A binder for this site on the protein-tyrosine-phosphatase of Klebsiella pneumoniae faced a mixed chemical problem. Nonpolar side chains lay among acidic and basic ones, beside loops with exposed backbone. Covering such a surface means shielding its greasy parts from water without leaving buried charges or hydrogen-bonding groups unpaired.

The target sequence was: MFESILVVCTGNICRSPIGERYMRSVLPNKKIDSAGTGALIDHEADAQAKKIAKMNGLSLEGHLGRQLTPAMARQYDLILVMERIHLEQIGRIAPEVRGKTMLFGHWLNQKDIPDPYKKSDEAFAEVYKLIHQAGQQWLNKLGK

The starting design, a helical minibinder of 94 residues, was: SLSRRDRRALREKIRRTLARWRRVEPRRRGRRPSAAVERFVRVYAEARTLDQRLWTAATFLQLTGDDDDPDAIAADPEPAARALASVLDELDAE

Both the structures and the effect of each sequence change were inferred by computation, not measured. Each variant was made from, and compared with, the best design so far, called the reference.

## Variant 1: R39A

The predicted binding outcome for R39A, with the starting design as the reference, was a large loss. Arg39, in the binder's second helix, had hydrogen-bonded to the backbone of target Gly99 and Thr101 and rested against Met102 and His106, despite the like charge of target Arg98 nearby. With alanine, the binder could not be placed reliably. A methyl group has neither arginine's reach nor its hydrogen-bond donors, which probably accounted for the loss.

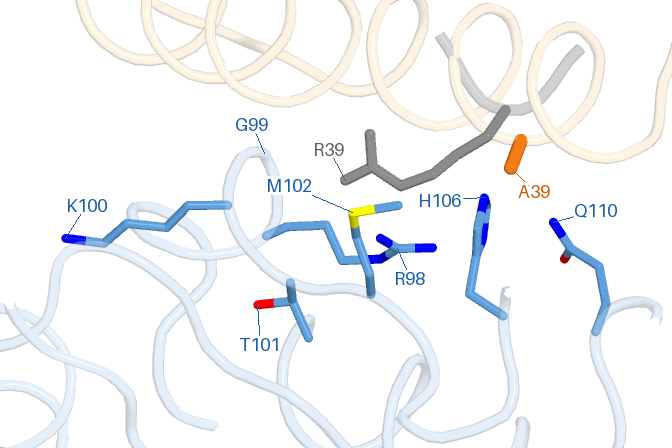
R39A near target Arg98, Gly99, Thr101, Met102 and His106, with the old side chain gray, the new one orange and target residues blue. In every panel, a dashed line is a polar contact in that particular model; the text follows the consensus of the predictions, so the two can differ.

## Variant 2: R39Y

When R39Y was introduced, the verdict for predicted binding was severe impairment. No dependable binding mode emerged. Tyrosine is large and can donate a hydrogen bond, but its rigid ring and single hydroxyl apparently could not replace a flexible chain whose tip engaged two backbone sites.

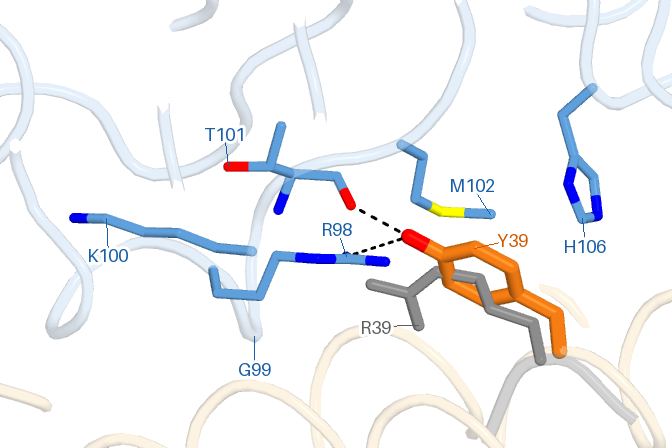
R39Y beside target Gly99, Thr101, Met102 and His106.

## Variant 3: R39F and L63V

Together, R39F and L63V were predicted to destabilize the complex greatly. Leu63, in the binder's third helix, had nestled among target Phe2, Met102, Trp107 and Trp138. Valine shortened that side chain, while phenylalanine removed the donors at position 39. The binder's position became uncertain, and the damage could not be apportioned between the edits.

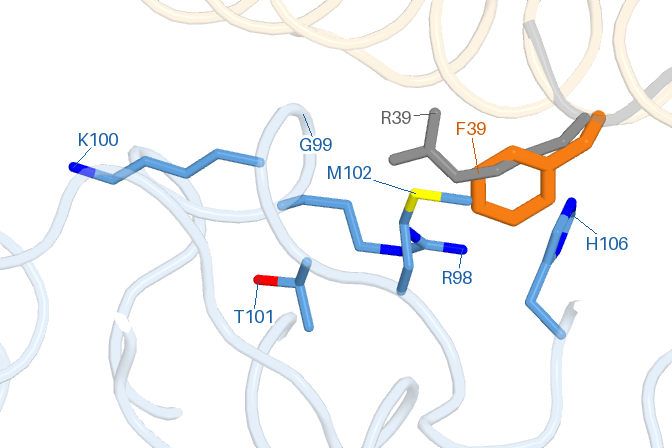
R39F, laid onto the earlier design's pose, near target Gly99, Thr101 and Met102.

## Variant 4: Q52F

As far as modelled binding went, Q52F was highly detrimental. Gln52, in the binder's third helix, had lain against target Glu96, and the variant found no convincing placement. A bulky nonpolar ring may have been a poor neighbor for a carboxylate that needed water or polar partners.

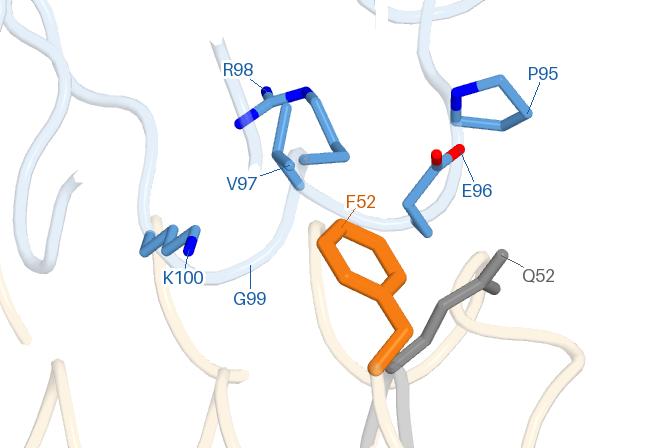
Q52F, overlaid on the earlier pose, near target Pro95, Glu96 and Arg98.

## Variant 5: R39S

Against the reference, R39S brought a large loss in predicted binding. The complex was again poorly defined. Serine can form hydrogen bonds but was probably too short to reach the target loop. Taken with alanine and tyrosine, it suggested that this position needed arginine's combination of length and multiple donors.

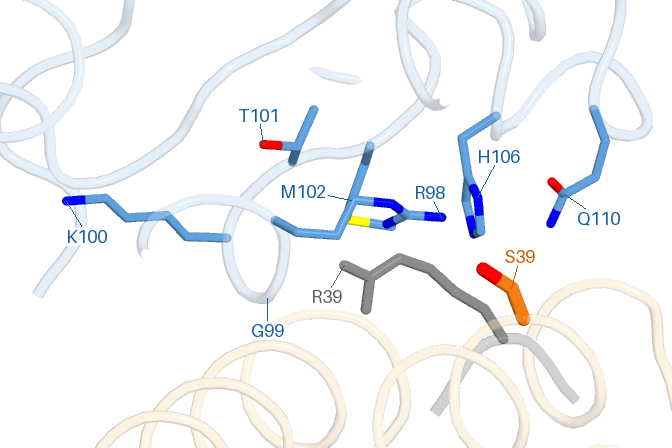
R39S beside target Gly99, Thr101, His106 and Gln110.

## Variant 6: D51F and Q52F

With D51F and Q52F introduced, the computed verdict for binding was severe impairment. Binder Asp51, also in the third helix, had made no lasting target contact, whereas Gln52 had touched target Glu96. No reliable arrangement remained. Since Q52F alone had done similar harm, the pair revealed little about position 51.

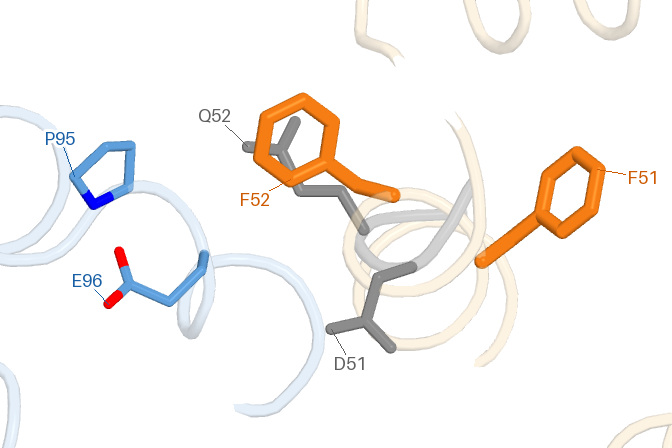
D51F and Q52F, overlaid on the earlier pose, near target Pro95 and Glu96.

## Variant 7: Q62A

Q62A left the predicted stability of the complex about the same. Gln62, in the binder's third helix, had touched target Met1 and Phe2, and alanine retained only Phe2. The glutamine amide therefore seemed to contribute little beside these nonpolar residues. The edit was not kept.

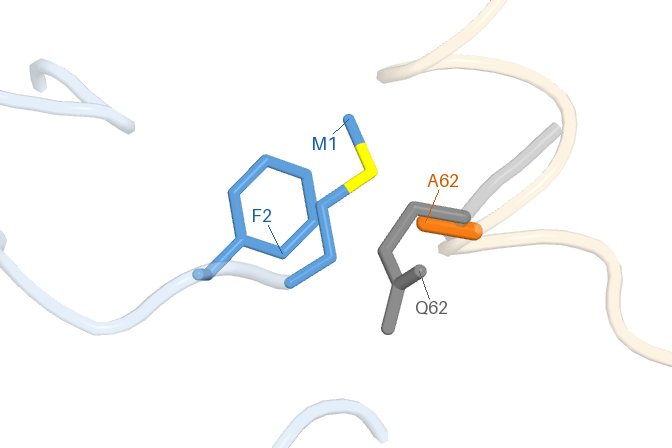
Q62A beside target Met1 and Phe2.

## Variant 8: L63R

For predicted binding, L63R was strongly detrimental. Leucine had fitted against target Phe2, Met102, Trp107 and Trp138, but arginine left the binder without a well-defined seat. The likely reason was the cost of stripping water from a charged group to place it among hydrophobic side chains.

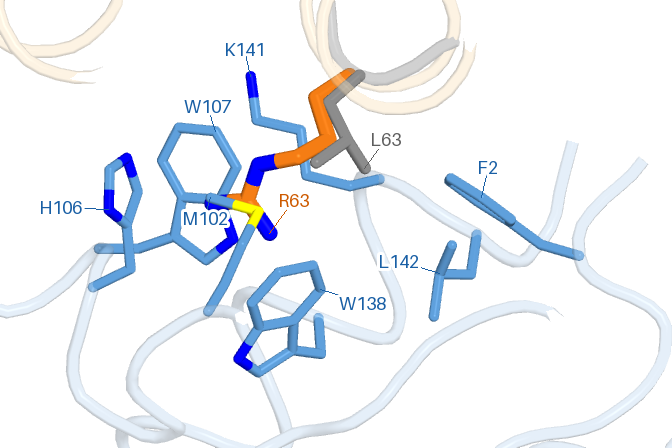
L63R, overlaid on the earlier pose, among target Phe2, Met102, Trp107 and Trp138.

## Variant 9: A58R

The predicted binding outcome for A58R, compared with the reference, was a gain. Ala58, in the binder's third helix, had touched target Met1, yet arginine held no steady contact. Three other contacts also disappeared: binder Ala35 with target Gln110, binder Gln52 with target Glu96, and binder Leu63 with target Trp138. The contacts thus did not explain the gain. This variant became the reference.

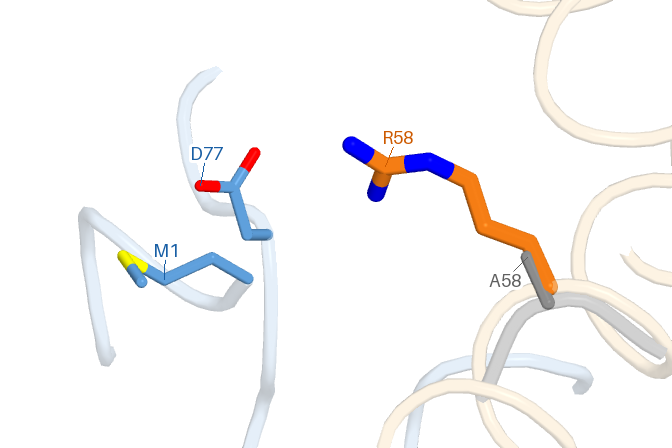
A58R near target Met1 and Asp77.

## Variant 10: Q52E

When Q52E was added, the verdict for modelled binding was severe impairment. In this reference, binder Gln52 had hydrogen-bonded to the backbone of target Pro95, and with glutamate no trustworthy complex formed. Glutamate has nearly the same shape but cannot donate a hydrogen bond, which may have mattered in this particular arrangement. The edit was set aside.

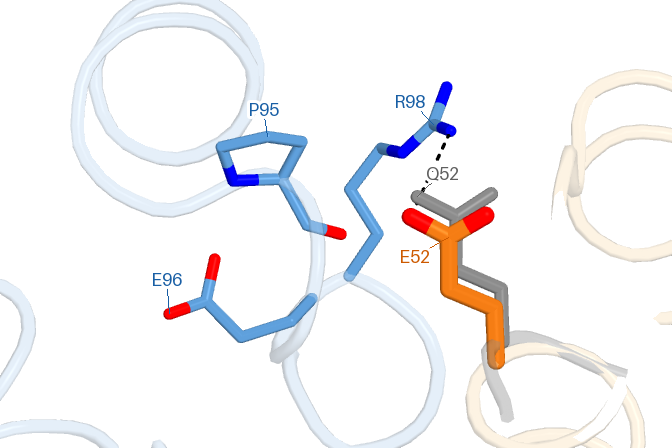
Q52E near target Pro95, Glu96 and Arg98.

## Variant 11: Q62F and P77L

Q62F and P77L together stabilized the predicted complex. Binder Gln62 had been touching only target Phe2, whereas phenylalanine covered both Met1 and Phe2. Position 77, in the binder's fourth helix, had no persistent target contact before or after.

Elsewhere, binder Asp6 reached target Met1, binder Arg42 approached the like-charged target Arg98, and binder Gln52 traded its hydrogen bond to target Pro95 for contact with Glu96. Binder Arg39 and Thr59 lost touch with target His106 and Phe2, respectively. An aromatic ring against two nonpolar side chains was a plausible source of the gain, but neither edit was tested alone. Both were carried forward.

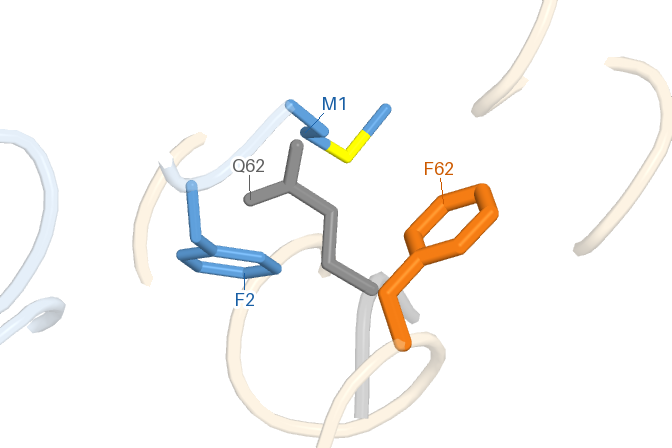
Q62F beside target Met1 and Phe2.

## Variant 12: Q52E

As far as predicted binding went, Q52E on the updated reference was beneficial. Glu52 lay against target Glu96, just as glutamine had, so the visible changes were elsewhere. Binder Arg58 formed a salt bridge with target Asp77, and binder Thr56 met target Gly99. Binder Arg39 and Arg42 no longer sat close to target Arg98, although binder Thr64 lost contact with target Trp107.

A small shift toward better charge pairing may have produced the gain. Unlike in variant 10, the glutamine being replaced had no hydrogen bond to lose, which could explain how one edit gave opposite outcomes. Q52E joined the reference.

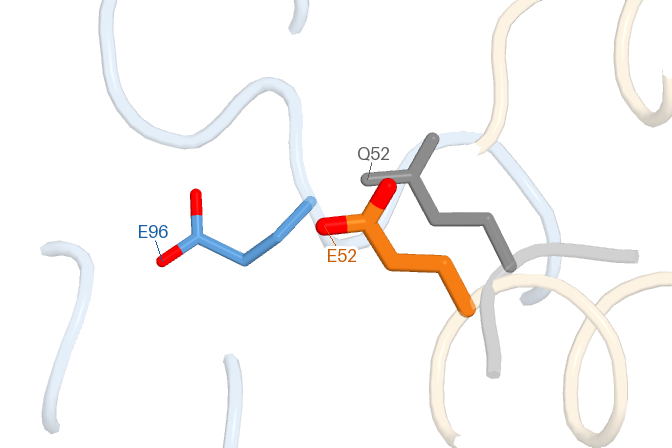
Q52E beside target Glu96.

## Variant 13: W55E

Relative to the reference, the computed binding outcome for W55E was a wash. Trp55, in the binder's third helix, had leaned on target Lys100. Glutamate preserved that contact and added a salt bridge. Lysine offers both a hydrocarbon stem and a charged tip, so the two ways of engaging it may have been worth about the same. Tryptophan was retained.

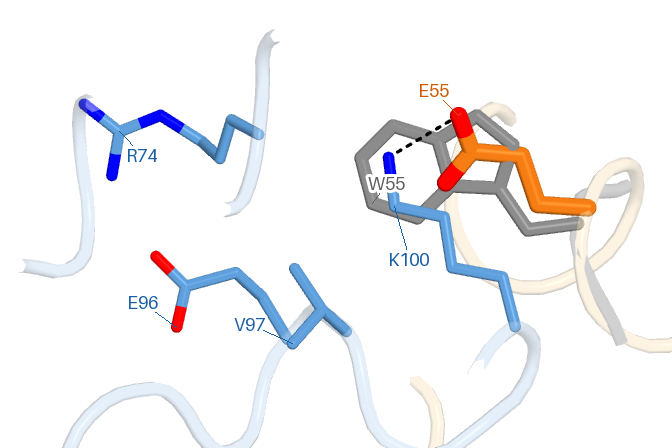
W55E near target Arg74, Glu96, Val97 and Lys100.

## Variant 14: D66F

With D66F introduced, the predicted verdict for binding was essentially no change. Neither side chain at this position in the binder's third helix held on to the target. Binder Arg58 lost its contact and salt bridge with target Asp77 at no evident cost, a hint that this pairing was dispensable. The edit was not adopted.

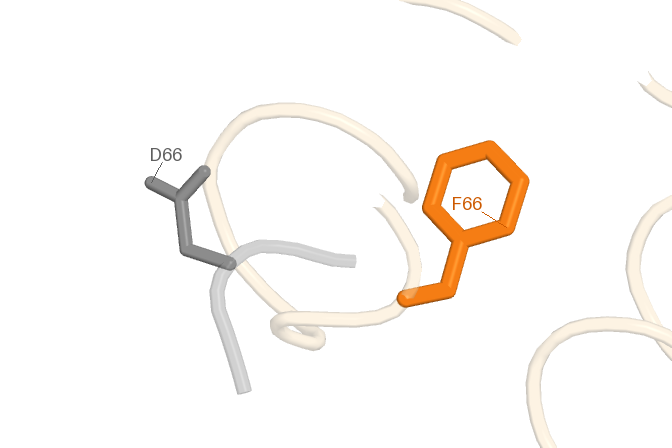
D66F, with the old binder laid onto the new pose and no target residue close enough to draw.

## Variant 15: A9R and L63I

A9R and L63I together destabilized the modelled complex. Ala9, in the binder's first helix, had only grazed target Met1, and arginine made fuller contact. Binder Leu63 had by now been touching target Phe2, Leu78, Met102, Trp138 and Lys141, with a backbone hydrogen bond to Lys141. Isoleucine kept only Met102.

Binder Phe62 moved from target Met1 toward Trp138, Lys141 and Leu142, and binder Thr64 lost target Met102. Isoleucine branches closer to the backbone than leucine and may have fitted the hollow less well, though A9R could have contributed. Neither edit was kept.

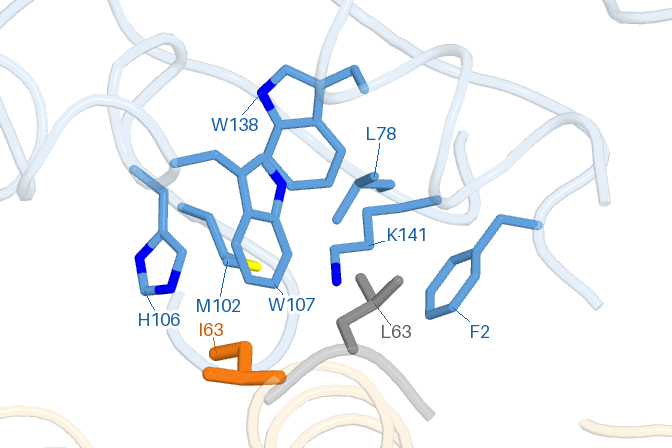
L63I among target Phe2, Leu78, Met102, Trp138 and Lys141.

## Variant 16: E52R and R58Y

For expected binding, the combination of E52R and R58Y was highly detrimental. Binder Glu52 had adjoined target Glu96. Binder Arg58 had lain against target Met1, Phe2 and Asp77, holding the last through a salt bridge and a hydrogen bond to its backbone. The variant could not be positioned with confidence. One charge was reversed and another removed, so neither edit could be blamed alone.

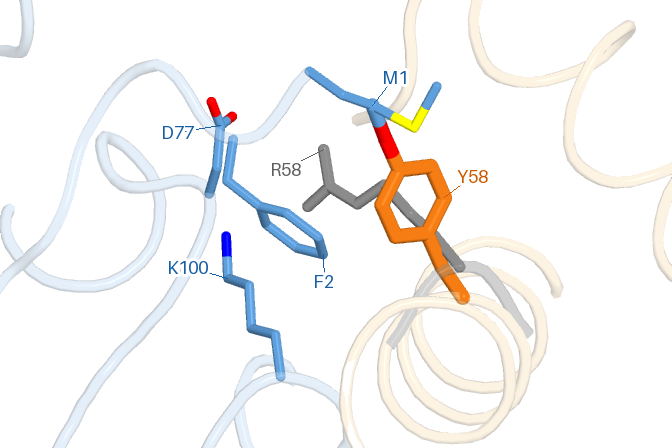
R58Y near target Met1, Phe2, Asp77 and Lys100.

## Variant 17: R58H

The predicted binding outcome for R58H, set against the reference, was a loss. Histidine still touched target Met1 and Phe2 but gave up every interaction with Asp77. Other contacts shifted too: binder Trp55 reached target Asp77, for example, while binder Asp6 and Thr56 lost target Met1 and Gly99, respectively.

A shorter, mostly neutral side chain was probably a poorer match for this region. The salt bridge could not be the whole explanation, however, because arginine had helped before it formed and variant 14 had lost it harmlessly. Arg58 stayed.

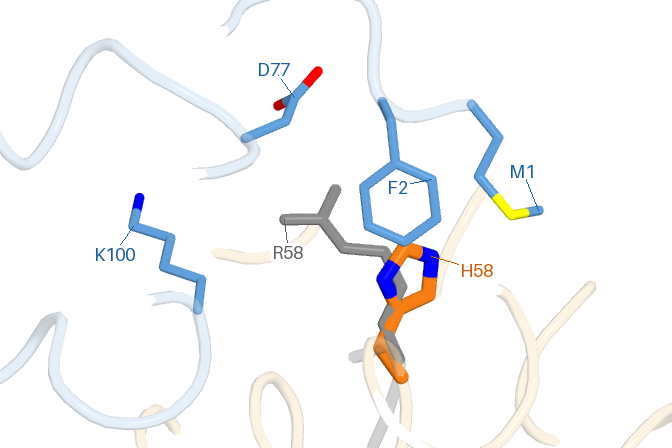
R58H beside target Met1, Phe2 and Asp77.

## Variant 18: T59R

When T59R was introduced, the computed verdict for binding was severe impairment. Thr59, in the binder's third helix, had hydrogen-bonded to the backbone of target Gly99 and touched Met102. Arginine kept both interactions and added a bond to the backbone of target Thr101, while binder Trp55 gained target Asp77 and Gly99.

However, binder Asp6, Val43 and Glu52 lost their respective contacts with target Met1, Arg98 and Glu96, and binder Arg48 came near the like charge of target Arg98. The longer side chain seemed to win a local bond at the expense of the wider fit, and it was not kept.

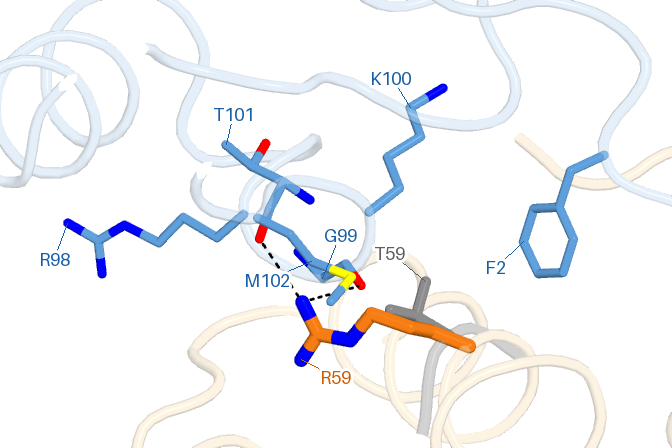
T59R near target Arg98, Gly99, Thr101 and Met102.

## Variant 19: E52R

E52R alone was predicted to destabilize the complex greatly. Glutamate had rested against target Glu96, whereas arginine yielded no credible placement. Simple charge pairing with Glu96 would have suggested the opposite. Arginine's bulk, or repulsion from nearby target Arg98, may have outweighed that attraction. The reference was unchanged.

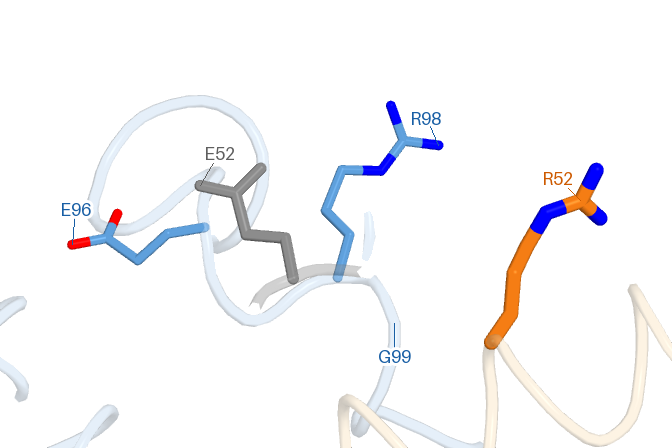
E52R, overlaid on the earlier pose, near target Glu96, Arg98 and Gly99.

## The resulting design

The best design carried Q52E, A58R, Q62F and P77L. It was predicted to bind far better than the starting design, with a confidently modelled interface.

Its sequence was: SLSRRDRRALREKIRRTLARWRRVEPRRRGRRPSAAVERFVRVYAEARTLDERLWTARTFLFLTGDDDDPDAIAADLEPAARALASVLDELDAE

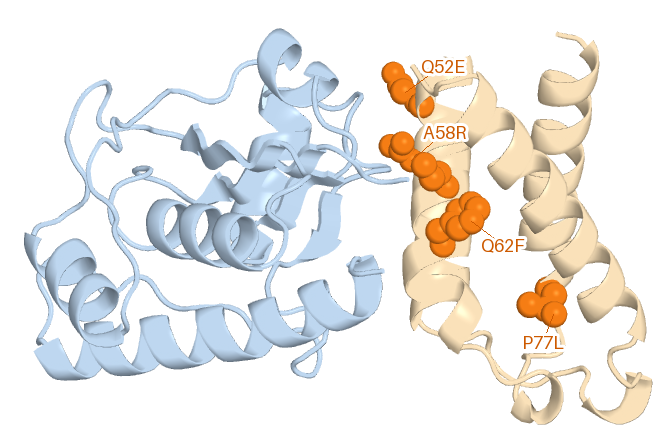
The whole final complex, with the target pale blue, the binder pale orange and side chains that differ from the start as orange spheres.

The predictions favored an interface carried mainly by the binder's third helix, with a nonpolar anchor. Leucine at position 63 suited the hollow formed by target Phe2, Leu78, Met102 and Trp138. Phenylalanine at 62 covered target Met1 and Phe2, though its benefit was seen only alongside P77L. Compact threonine at 59 bonded to the backbone of target Gly99, and arginine at 58, near target Asp77, was preferred to alanine or histidine.

Around this anchor, binder Glu46 and Asp67 formed salt bridges with target Arg98 and Lys141, respectively, although neither was tested by an edit. Position 55 accepted tryptophan or glutamate against target Lys100. Position 52 favored a medium-sized polar side chain, with glutamate preferred only once Q62F and P77L were present.

The predictions argued against arginine at 59 or 63, against phenylalanine or arginine at 52 and, less certainly, against valine or isoleucine at 63, each tried only with another edit. They also favored keeping binder Arg39: it had no steady contact in the final complex, but every replacement in the starting design sharply weakened predicted binding.